# Shaping a minibinder against a type 11 methyltransferase

The target is a bacterial type 11 methyltransferase, possibly a single domain of the protein. The site spans helices and loops that mix aromatic side chains, histidines and charged groups.

Target sequence: MLAERRRLSRKHLVGEGVEVGALHHPMELGERARVRYVDRMDVEGLRAHYPELRAYDLVPVDVVDDGEKLGTLPDGSLDFVVANHFLEHTENPLGTIRNHLSKVKVDGVAYFAIPNRDHSFDRERALTPFDHLVRDDVEGPAWSRFDHFREWARYVERIDDPQAIEAQARRLAEANYSIHFHVWDANSFADFLDRACIHLGGSFEVREFALNQTEVIAVLARTEKPAAPRRSWTPEPAARGLRRLAARIRSAIVR

Starting 65-residue binder: MSIREALARVRTDEDFIEFLEEQKREGRLPYIEPGDVPALYAMAQLYISGRISLERLAEAFEPYE

The two are predicted to dock like this:
């Protein structure tokens, strides 16, 4: 896992950037890269909110900001943004991509790693449909937020009793607990990126897509096109997007 | 000692945090991803309260072994 991350880091992460949600597992960087660490609270706050992190050495938090929005960072100011095992925790992944890309220069990159459902504790969960994610971006994520906590309690925590599921989901939601809201495997993430590119007006291209043991890595390069959401959305069959990126994925897997 | 055998000794939230410290110290479970530690902690609390089995909790650690 770390060797592939190191290879892609040295290739793509050059200049000045940020890493979102690094915690105890920061991205290894080459000598040509400098990073500031972003989290929604400082280290003292993180340790108070997550007492289980006592076991780990946390990176400093250089910037306290919303990891989905990065609203305190100047637009077009960075060479890269890294968000490893972050996007699945976001309530609005399409908006997160838009916001991260808005912080990098043209030809700058957003580096994402996400868990592959087939190799995570999400393996019993349904893959998140693209139309669900469009609705999260256009209407906001509130419409499905509580259902995600029920799904987590049912399929990740494996609580069987319906009343116990509801009670656990309420506790997690009230605590604003960090769950996996959304679920991808390698193929669905490839399809998601193809469709996200259309949804975001061609504001990025996929520069890298890699299967890395239990995770999927994507490097998105900002284009000159503005990242505007479409005003209307017509669902497309998954196969339309799969032919471009999914064909590359199938070729890489066979090799 | 296996992860399952170590987990069998967990009886409190503090015992689970000490289990994590021990695994890190021993070089076991070196690559638990950001955000997954809280998920495992929540599942350990369900185990402690008798709502899930030791087998279920141990299975949740398999991706990190």
């Amino acid at each position: 896992m770390l060797a592939e991350r190191r290879r892609l880091s040295r290739k793509h992460l050059v200049g000045e950037g940020v890493e979102v949600g690094a915690l105890h597992h920061p991205m290894e960087l080459g000598e040509r890269a400098r990073v500031r660490y972003v989290d929604r609270m400082d280290v003292e706050g993180l340790r108070a909110h997550y007492p289980e992190l006592r076991a780990y050495d946390l990176v400093p938090v250089d910037v306290v900001d919303d990891g989905e929005k990065l609203g305190t960072l100047p637009d077009g100011s960075l060479d890269f943004v890294v968000a490893n095992h972050f996007l699945e925790h976001t309530e609005n992944p399409l908006g997160t991509i838009r916001n991260h890309l808005s912080k990098v220069k043209v030809d700058g990159v957003a580096y994402f790693a996400i868990p592959n459902r087939d190799h995570s504790f999400d393996r019993e969960r349904a893959l998140t449909p693209f139309d669900h994610l469009v609705r999260d971006d256009v209407e906001g994520p509130a419409w499905s937020r509580f259902d995600h906590f029920r799904e987590w309690a049912r399929y990740v925590e494996r609580i069987d009793d319906p009343q116990a599921i509801e009670a656990q989901a309420r506790r997690l939601a009230e605590a604003n607990y960090s769950i996996h809201f959304h679920v991808w495997d390698a193929n669905s993430f490839a399809d998601f990126l193809d469709r996200a590119c259309i949804h975001l007006g061609g504001s990025f291209e996929v520069r890298e897509f890699a299967l890395n043991q239990t995770e999927v890595i994507a490097v998105l390069a900002r284009t000159e096109k503005p990242a505007a959401p479409r005003r209307s959305w017509t669902p497309e069959p998954a196969a339309r997007g799969l032919r471009r990126l999914a064909a590359r994925i199938r070729s890489a897997i066979v090799r | 000692m296996s992860i399952r055998e170590a987990l069998a000794r967990v009886r409190t939230d503090e015992d689970f945090i000490e289990f994590l410290e021990e695994q890190k110290r021993e070089g076991r479970l070196p690559y638990i991803e950001p955000g997954d530690v809280p998920a495992l902690y929540a599942m350990a609390q369900l185990y402690i309260s008798g709502r899930i089995s030791l087998e279920r909790l141990a299975e949740a650690f398999e991706p990190y072994e």

All structures and binding outcomes here come from computation, not measurement. Each trial mutates the parent sequence, meaning the best design so far. Residues belong to the binder unless identified as the target's.

## Helices 3 and 4 and the flanking loops

Trial 1. Ala42 rests on target Tyr177, and Leu46 on target Glu157. Does Ala42Arg/Leu46Ala disrupt association with the target?

Result: No, predicted association is promoted, and both mutations are kept. Arg42 forms a salt bridge with target Glu157 and a hydrogen bond with target Tyr177, while Arg51 gains a bond to the target Glu157 backbone. The smaller Ala46 may make room for these arginines, but neither mutation is tested alone.

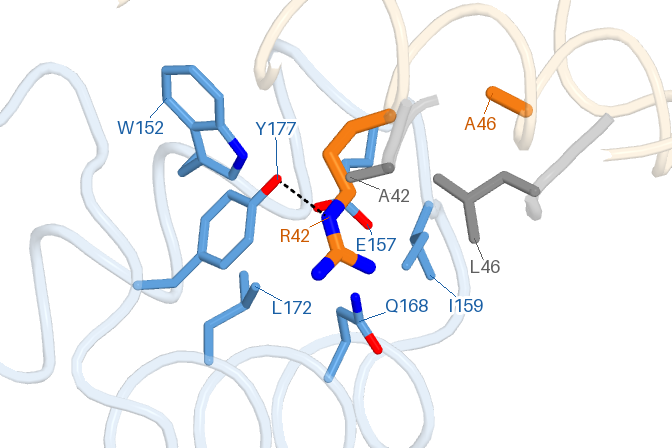
Ala42Arg/Leu46Ala near target Glu157 and Tyr177, with old side chains gray, new ones orange and target residues blue. These views use one predicted model apiece and draw its polar contacts as dashes; the discussion ignores those that don't recur across predictions.

Trial 2. Arg56 pairs with target Glu124 but lies near the like-charged target Arg158. What is the net effect of Arg56Tyr on binding?

Result: No net effect is predicted, so the parent sequence stays. Tyrosine packs against target Arg158, and relief from repulsion may simply offset the lost salt bridge.

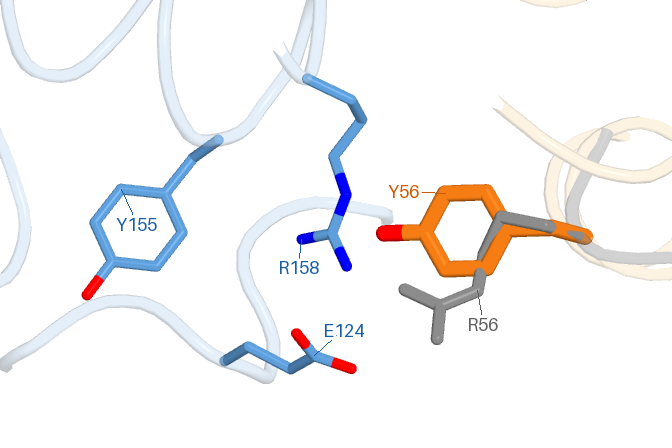
Arg56Tyr near target Glu124 and Arg158.

Trial 3. Tyr31 touches target Leu2 and His25, Arg42 bonds to target Glu157 and Tyr177, and Tyr64 grazes target Phe121. Does Tyr31Ser/Arg42Met/Tyr64Ile make a better binder?

Result: No, a worse one is predicted, and it is dropped. Ser31 makes little contact, Ile64 meets target His119, and Met42 keeps the packing without the polar bonds. Losing those bonds plausibly contributes.

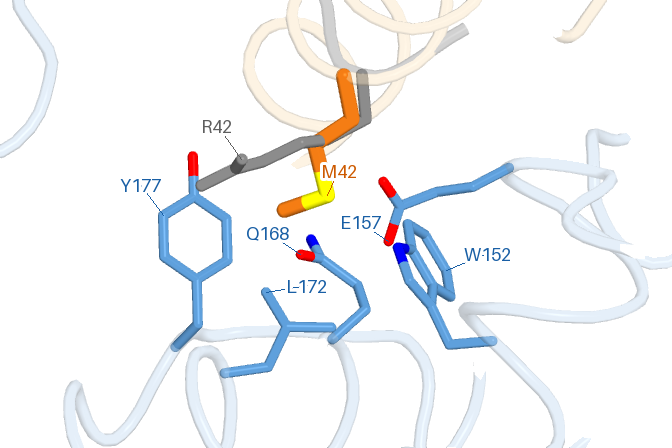
Arg42Met near target Glu157, Leu172 and Tyr177.

## Helix 2, the following loop and their neighbors

Trial 4. Lys24 touches target Tyr56 and pairs with target Asp57. Glu33 pairs with target Arg5, and Arg56 with target Glu124. Is Lys24Tyr/Glu33Gln/Arg56Tyr an improvement or a regression?

Result: An improvement in predicted binding, and all three carry forward. Tyr24 lies against target Tyr56 and Asp57, and binder Tyr56 hydrogen-bonds to target Glu124. Gln33 hydrogen-bonds to target Arg5 while removing a negative charge near target Glu215. That relief may help, though its share is unknown.

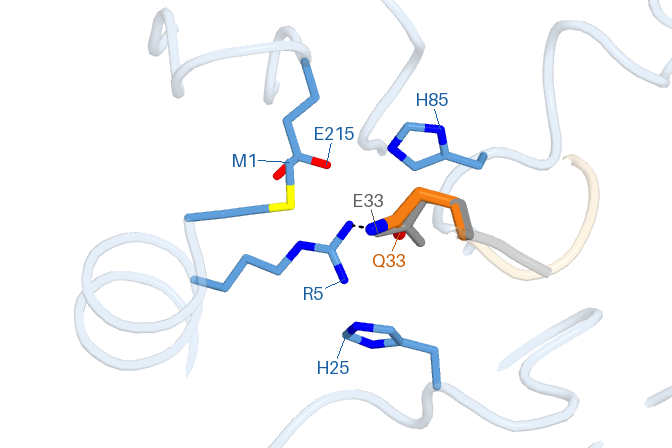
Glu33Gln near target Arg5, His85 and Glu215.

Trial 5. Glu14 forms a salt bridge with target Arg54. Does Glu14Ile disrupt association?

Result: No, modelled association is essentially unaffected, and Glu14 stays. Isoleucine finds no lasting contact, suggesting that the bridge adds little.

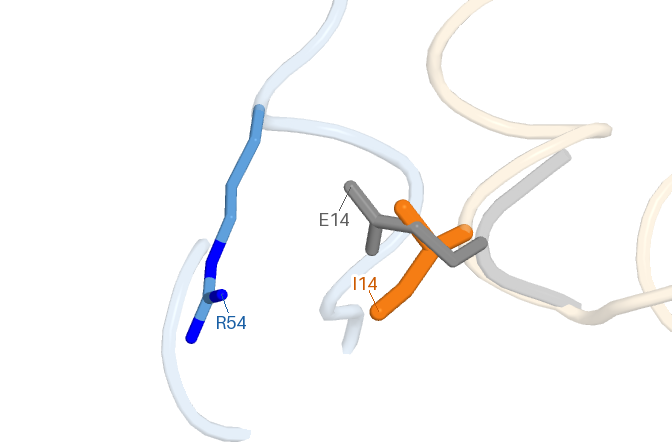
Glu14Ile near target Arg54.

Trial 6. Gln33 bonds to target Arg5, while Pro38 in helix 3 sits against target Tyr50 and Tyr177. What is the net effect of Gln33Ser/Pro38Arg?

Result: A net loss in predicted binding, so neither is kept. Arg38 adds a bond to the target Ser178 backbone. Ser33 still touches target His85 but appears too short to reach target Arg5, a possible cause of the loss.

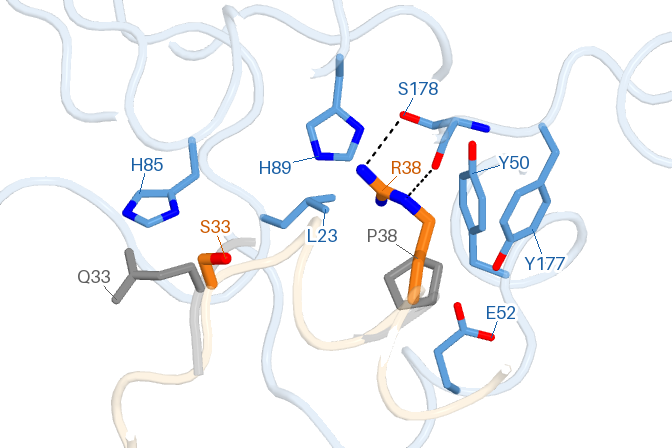
Gln33Ser/Pro38Arg near target Tyr50, His85, Tyr177 and Ser178.

Trial 7. In the loop, Tyr31 lies on target Met1 and Leu2. Does Tyr31Lys make a better binder?

Result: Yes, it is predicted to, and Lys31 joins the parent sequence. It still touches target Met1 and adds a hydrogen bond to target Gln213. The reach of its flexible, polar side chain probably outweighs contacts lost elsewhere.

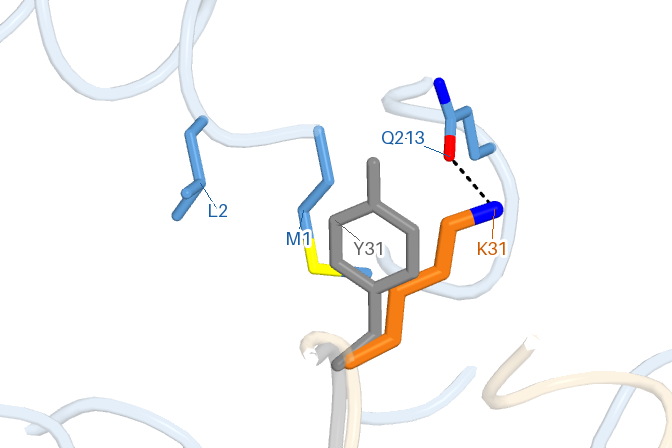
Tyr31Lys near target Met1, Leu2 and Gln213.

Trial 8. Leu20 in helix 2 leans on target Tyr56. Is Leu20Phe an improvement or a regression?

Result: A large predicted regression, so leucine stays. Phenylalanine touches the same residue, and the contacts leave the drop unexplained.

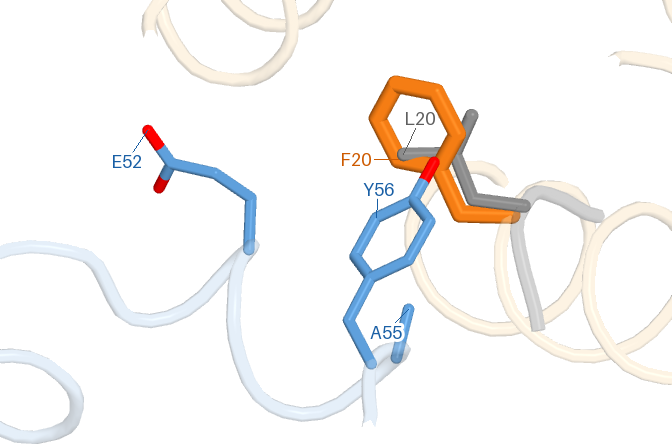
Leu20Phe near target Tyr56.

## Helix 3 and the surrounding surface

Trial 9. Val37 nestles among target Glu52, Leu53 and Tyr56. The loop residue Arg51 contacts target Ile159 and the target Glu157 backbone. Does Val37Lys/Arg51Tyr disrupt association?

Result: Yes, predicted association is severely disrupted, and the variant is discarded. No reliable bound arrangement emerges. Burying a charge at position 37 could be costly, but either mutation may be responsible.

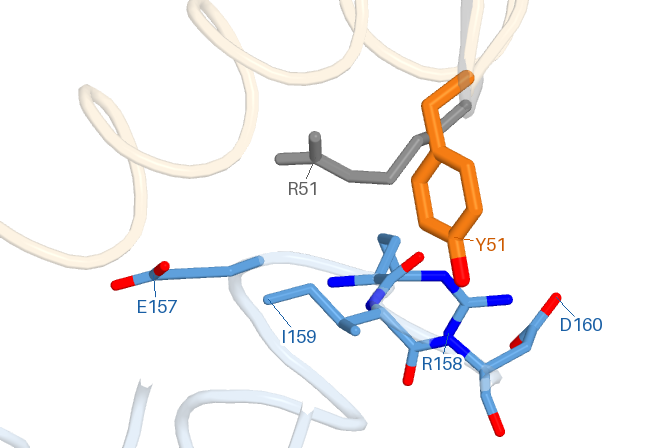
Arg51Tyr, overlaid on the parent's pose, near target Glu157 and Ile159.

Trial 10. Gln33 contacts target Arg5 and His85, Tyr41 touches target Glu52, and Arg51 bonds to target Glu157. What is the net effect of Gln33Met/Tyr41Met/Arg51His?

Result: A large net loss in computed binding, leaving the parent sequence unchanged. The binder cannot be placed with confidence, so lost hydrogen bonding is only a possible explanation.

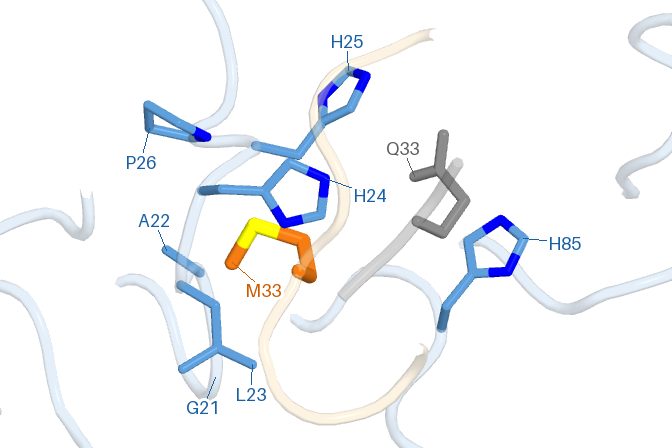
Gln33Met, overlaid on the parent's pose, near target His25 and His85.

Trial 11. Ile17 in helix 2 rests on target Glu52 and Arg54. Arg42 pairs with target Glu157, which Ala46 only brushes. Does Ile17Gln/Arg42Asn/Ala46His make a better binder?

Result: No, a far worse one is predicted, and it is set aside. Its placement is uncertain, but giving up both a nonpolar contact and a salt bridge may matter.

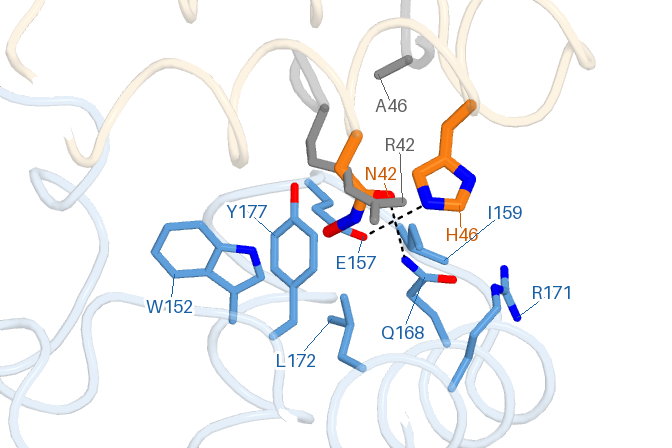
Arg42Asn/Ala46His near target Glu157 and Tyr177.

Trial 12. Ile17 touches target Glu52 and Arg54, and Ala39 tucks against target Phe121 and Trp152. Is Ile17Trp/Ala39Arg an improvement or a regression?

Result: A steep predicted regression, and neither is retained. There is no dependable model of the complex. Both replacements are bulkier and may crowd the interface.

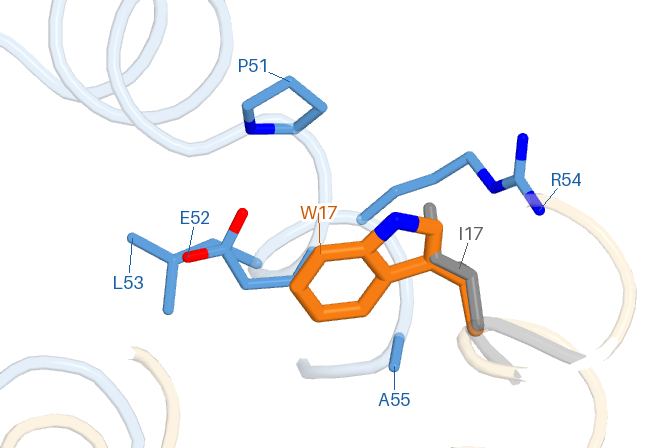
Ile17Trp, overlaid on the parent's pose, near target Glu52 and Arg54.

Trial 13. Arg51 contacts target Glu157 and Ile159, and its loop neighbor Ile52 touches target Arg158. Does Arg51Val/Ile52Tyr disrupt association?

Result: Yes, modelled association is disrupted, and the parent sequence stands. Tyr52 bonds to the target Val156 backbone, but Val51 loses arginine's contacts, and Arg42 loses its bond to target Tyr177. The new bond apparently cannot compensate.

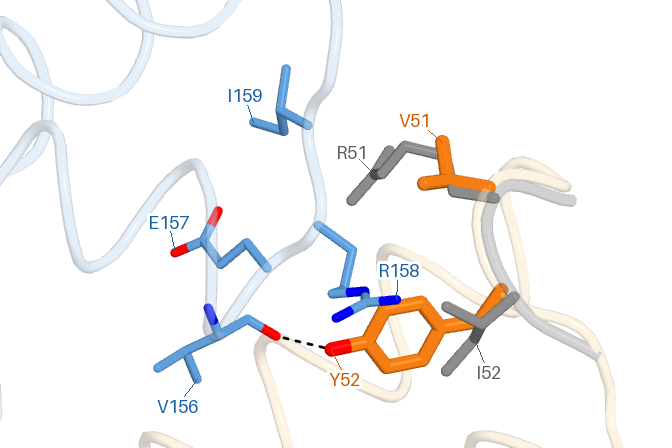
Arg51Val/Ile52Tyr near target Val156 through Ile159.

Trial 14. Pro38 sits against target Tyr50 and Tyr177. What is the net effect of Pro38Arg alone?

Result: No net effect is predicted, and proline stays. Arginine again bonds to the target Ser178 backbone, perhaps offset by lost packing at Pro34 and Val37. This points to Gln33Ser as the liability in trial 6, although the parent sequence has since changed.

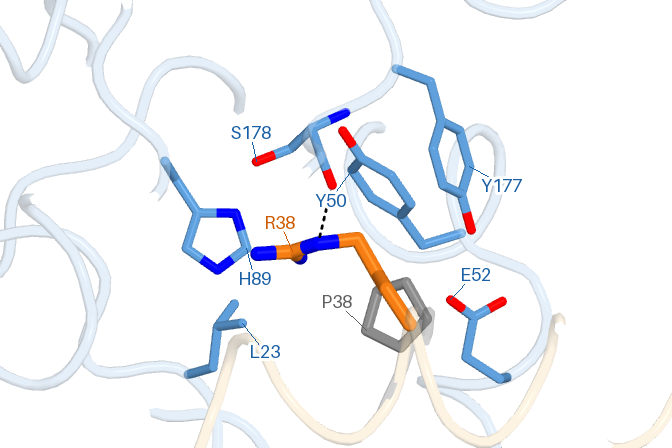
Pro38Arg near target Tyr50, Tyr177 and Ser178.

Trial 15. Glu14 pairs with target Arg54, while Gly35 and Tyr64 skim target His89 and Phe121, respectively. Does Glu14Asp/Gly35Leu/Tyr64Glu make a better binder?

Result: No, a much worse one is predicted, and it is rejected. Asp14 keeps the salt bridge, while Leu35 and Glu64 make scant contact. Loop residues 30 to 32 lose hydrogen bonds to target His25, Gln213 and His24, possibly because bulk at position 35 displaces the loop.

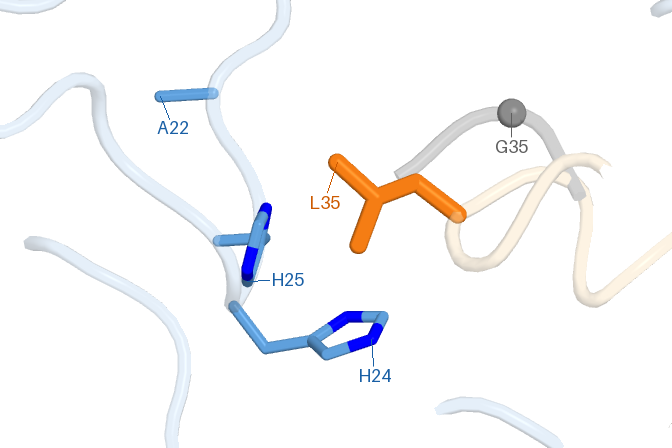
Gly35Leu near target Ala22, His24 and His25, with the old binder overlaid on the new pose.

## The shared face of helices 2 and 3

Trial 16. Glu21 touches target Ala55, and Val37 contacts target Glu52, Leu53 and Tyr56. Is Glu21Arg/Val37Leu an improvement or a regression?

Result: An improvement in predicted binding, and both are adopted. Arg21 bonds to the target Arg54 backbone, Leu37 rests on target Tyr56, and Ile17 gains contact with target Pro51 and Ala55. Together, the mutations may seat helix 2 more snugly.

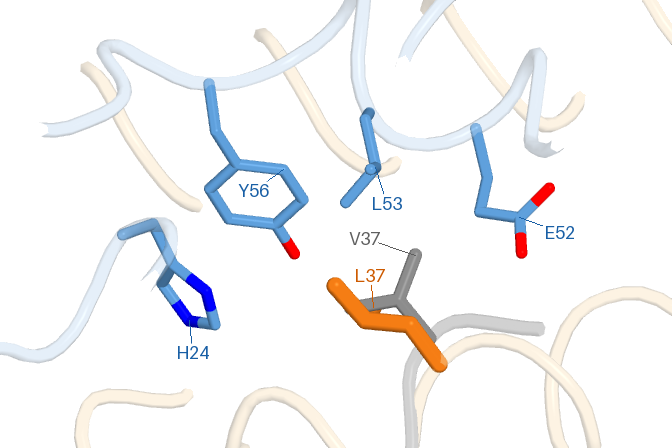
Val37Leu near target Glu52, Leu53 and Tyr56.

Trial 17. Ile17 covers target Pro51, Glu52, Arg54 and Ala55, and Tyr41 touches the first two. Does Ile17Leu/Tyr41Phe disrupt association?

Result: Yes, predicted association is disrupted, and neither is kept. Leu17 loses target Arg54 and Ala55, Phe41 loses target Pro51, and the Glu14 salt bridge disappears. This patch seems sensitive even to conservative changes in shape.

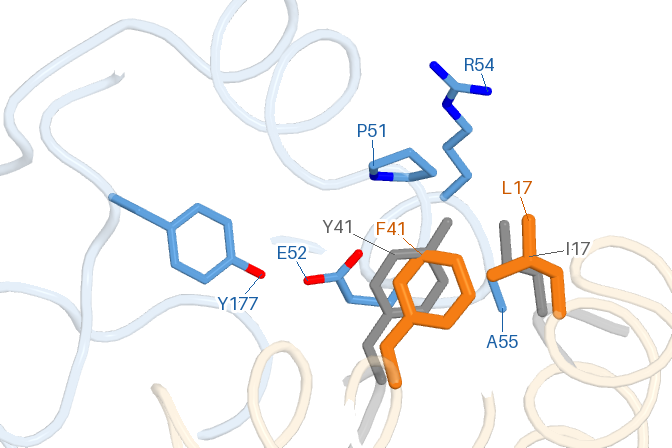
Ile17Leu/Tyr41Phe near target Pro51, Glu52, Arg54 and Ala55.

## The whole interface

The best design comes from trial 16 and is predicted to bind far better than the start. It carries Glu21Arg/Lys24Tyr/Tyr31Lys/Glu33Gln/Val37Leu/Ala42Arg/Leu46Ala/Arg56Tyr.

Final sequence: MSIREALARVRTDEDFIEFLREQYREGRLPKIQPGDLPALYRMAQAYISGRISLEYLAEAFEPYE

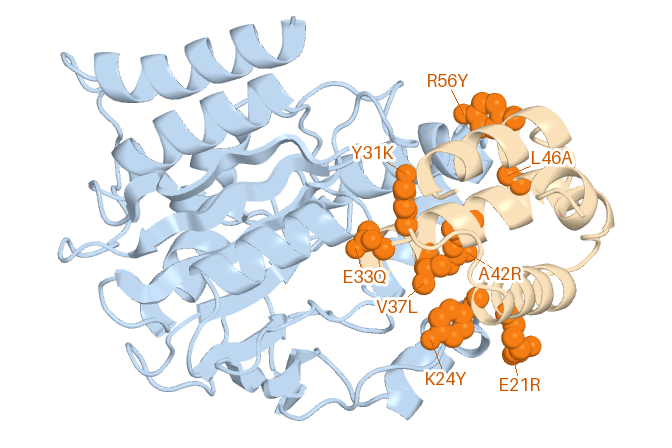
The final complex, with the target pale blue, the binder pale orange and mutated side chains as orange spheres.

The predictions favor a binder that engages three patches. Around target Glu157 and Tyr177, they favor long, positive hydrogen-bond donors at 42 and 51, with a small residue at 46. Along target Pro51 to Asp57, they favor aliphatic side chains at 17, 20 and 37, tyrosines at 24 and 41, and an arginine at 21 that reaches the backbone. Near target Arg5, His25 and Gln213, they favor lysine at 31 and neutral, polar glutamine at 33, on a loop whose backbone bonds stay intact.

Positions 14, 38 and 56 tolerate the single replacements tried. The predictions argue against phenylalanine at 20 and, less certainly because the mutations come in groups, against bulk at 35 or 39, charge at 37, serine at 33, and replacing Ile17, Arg42 or Arg51.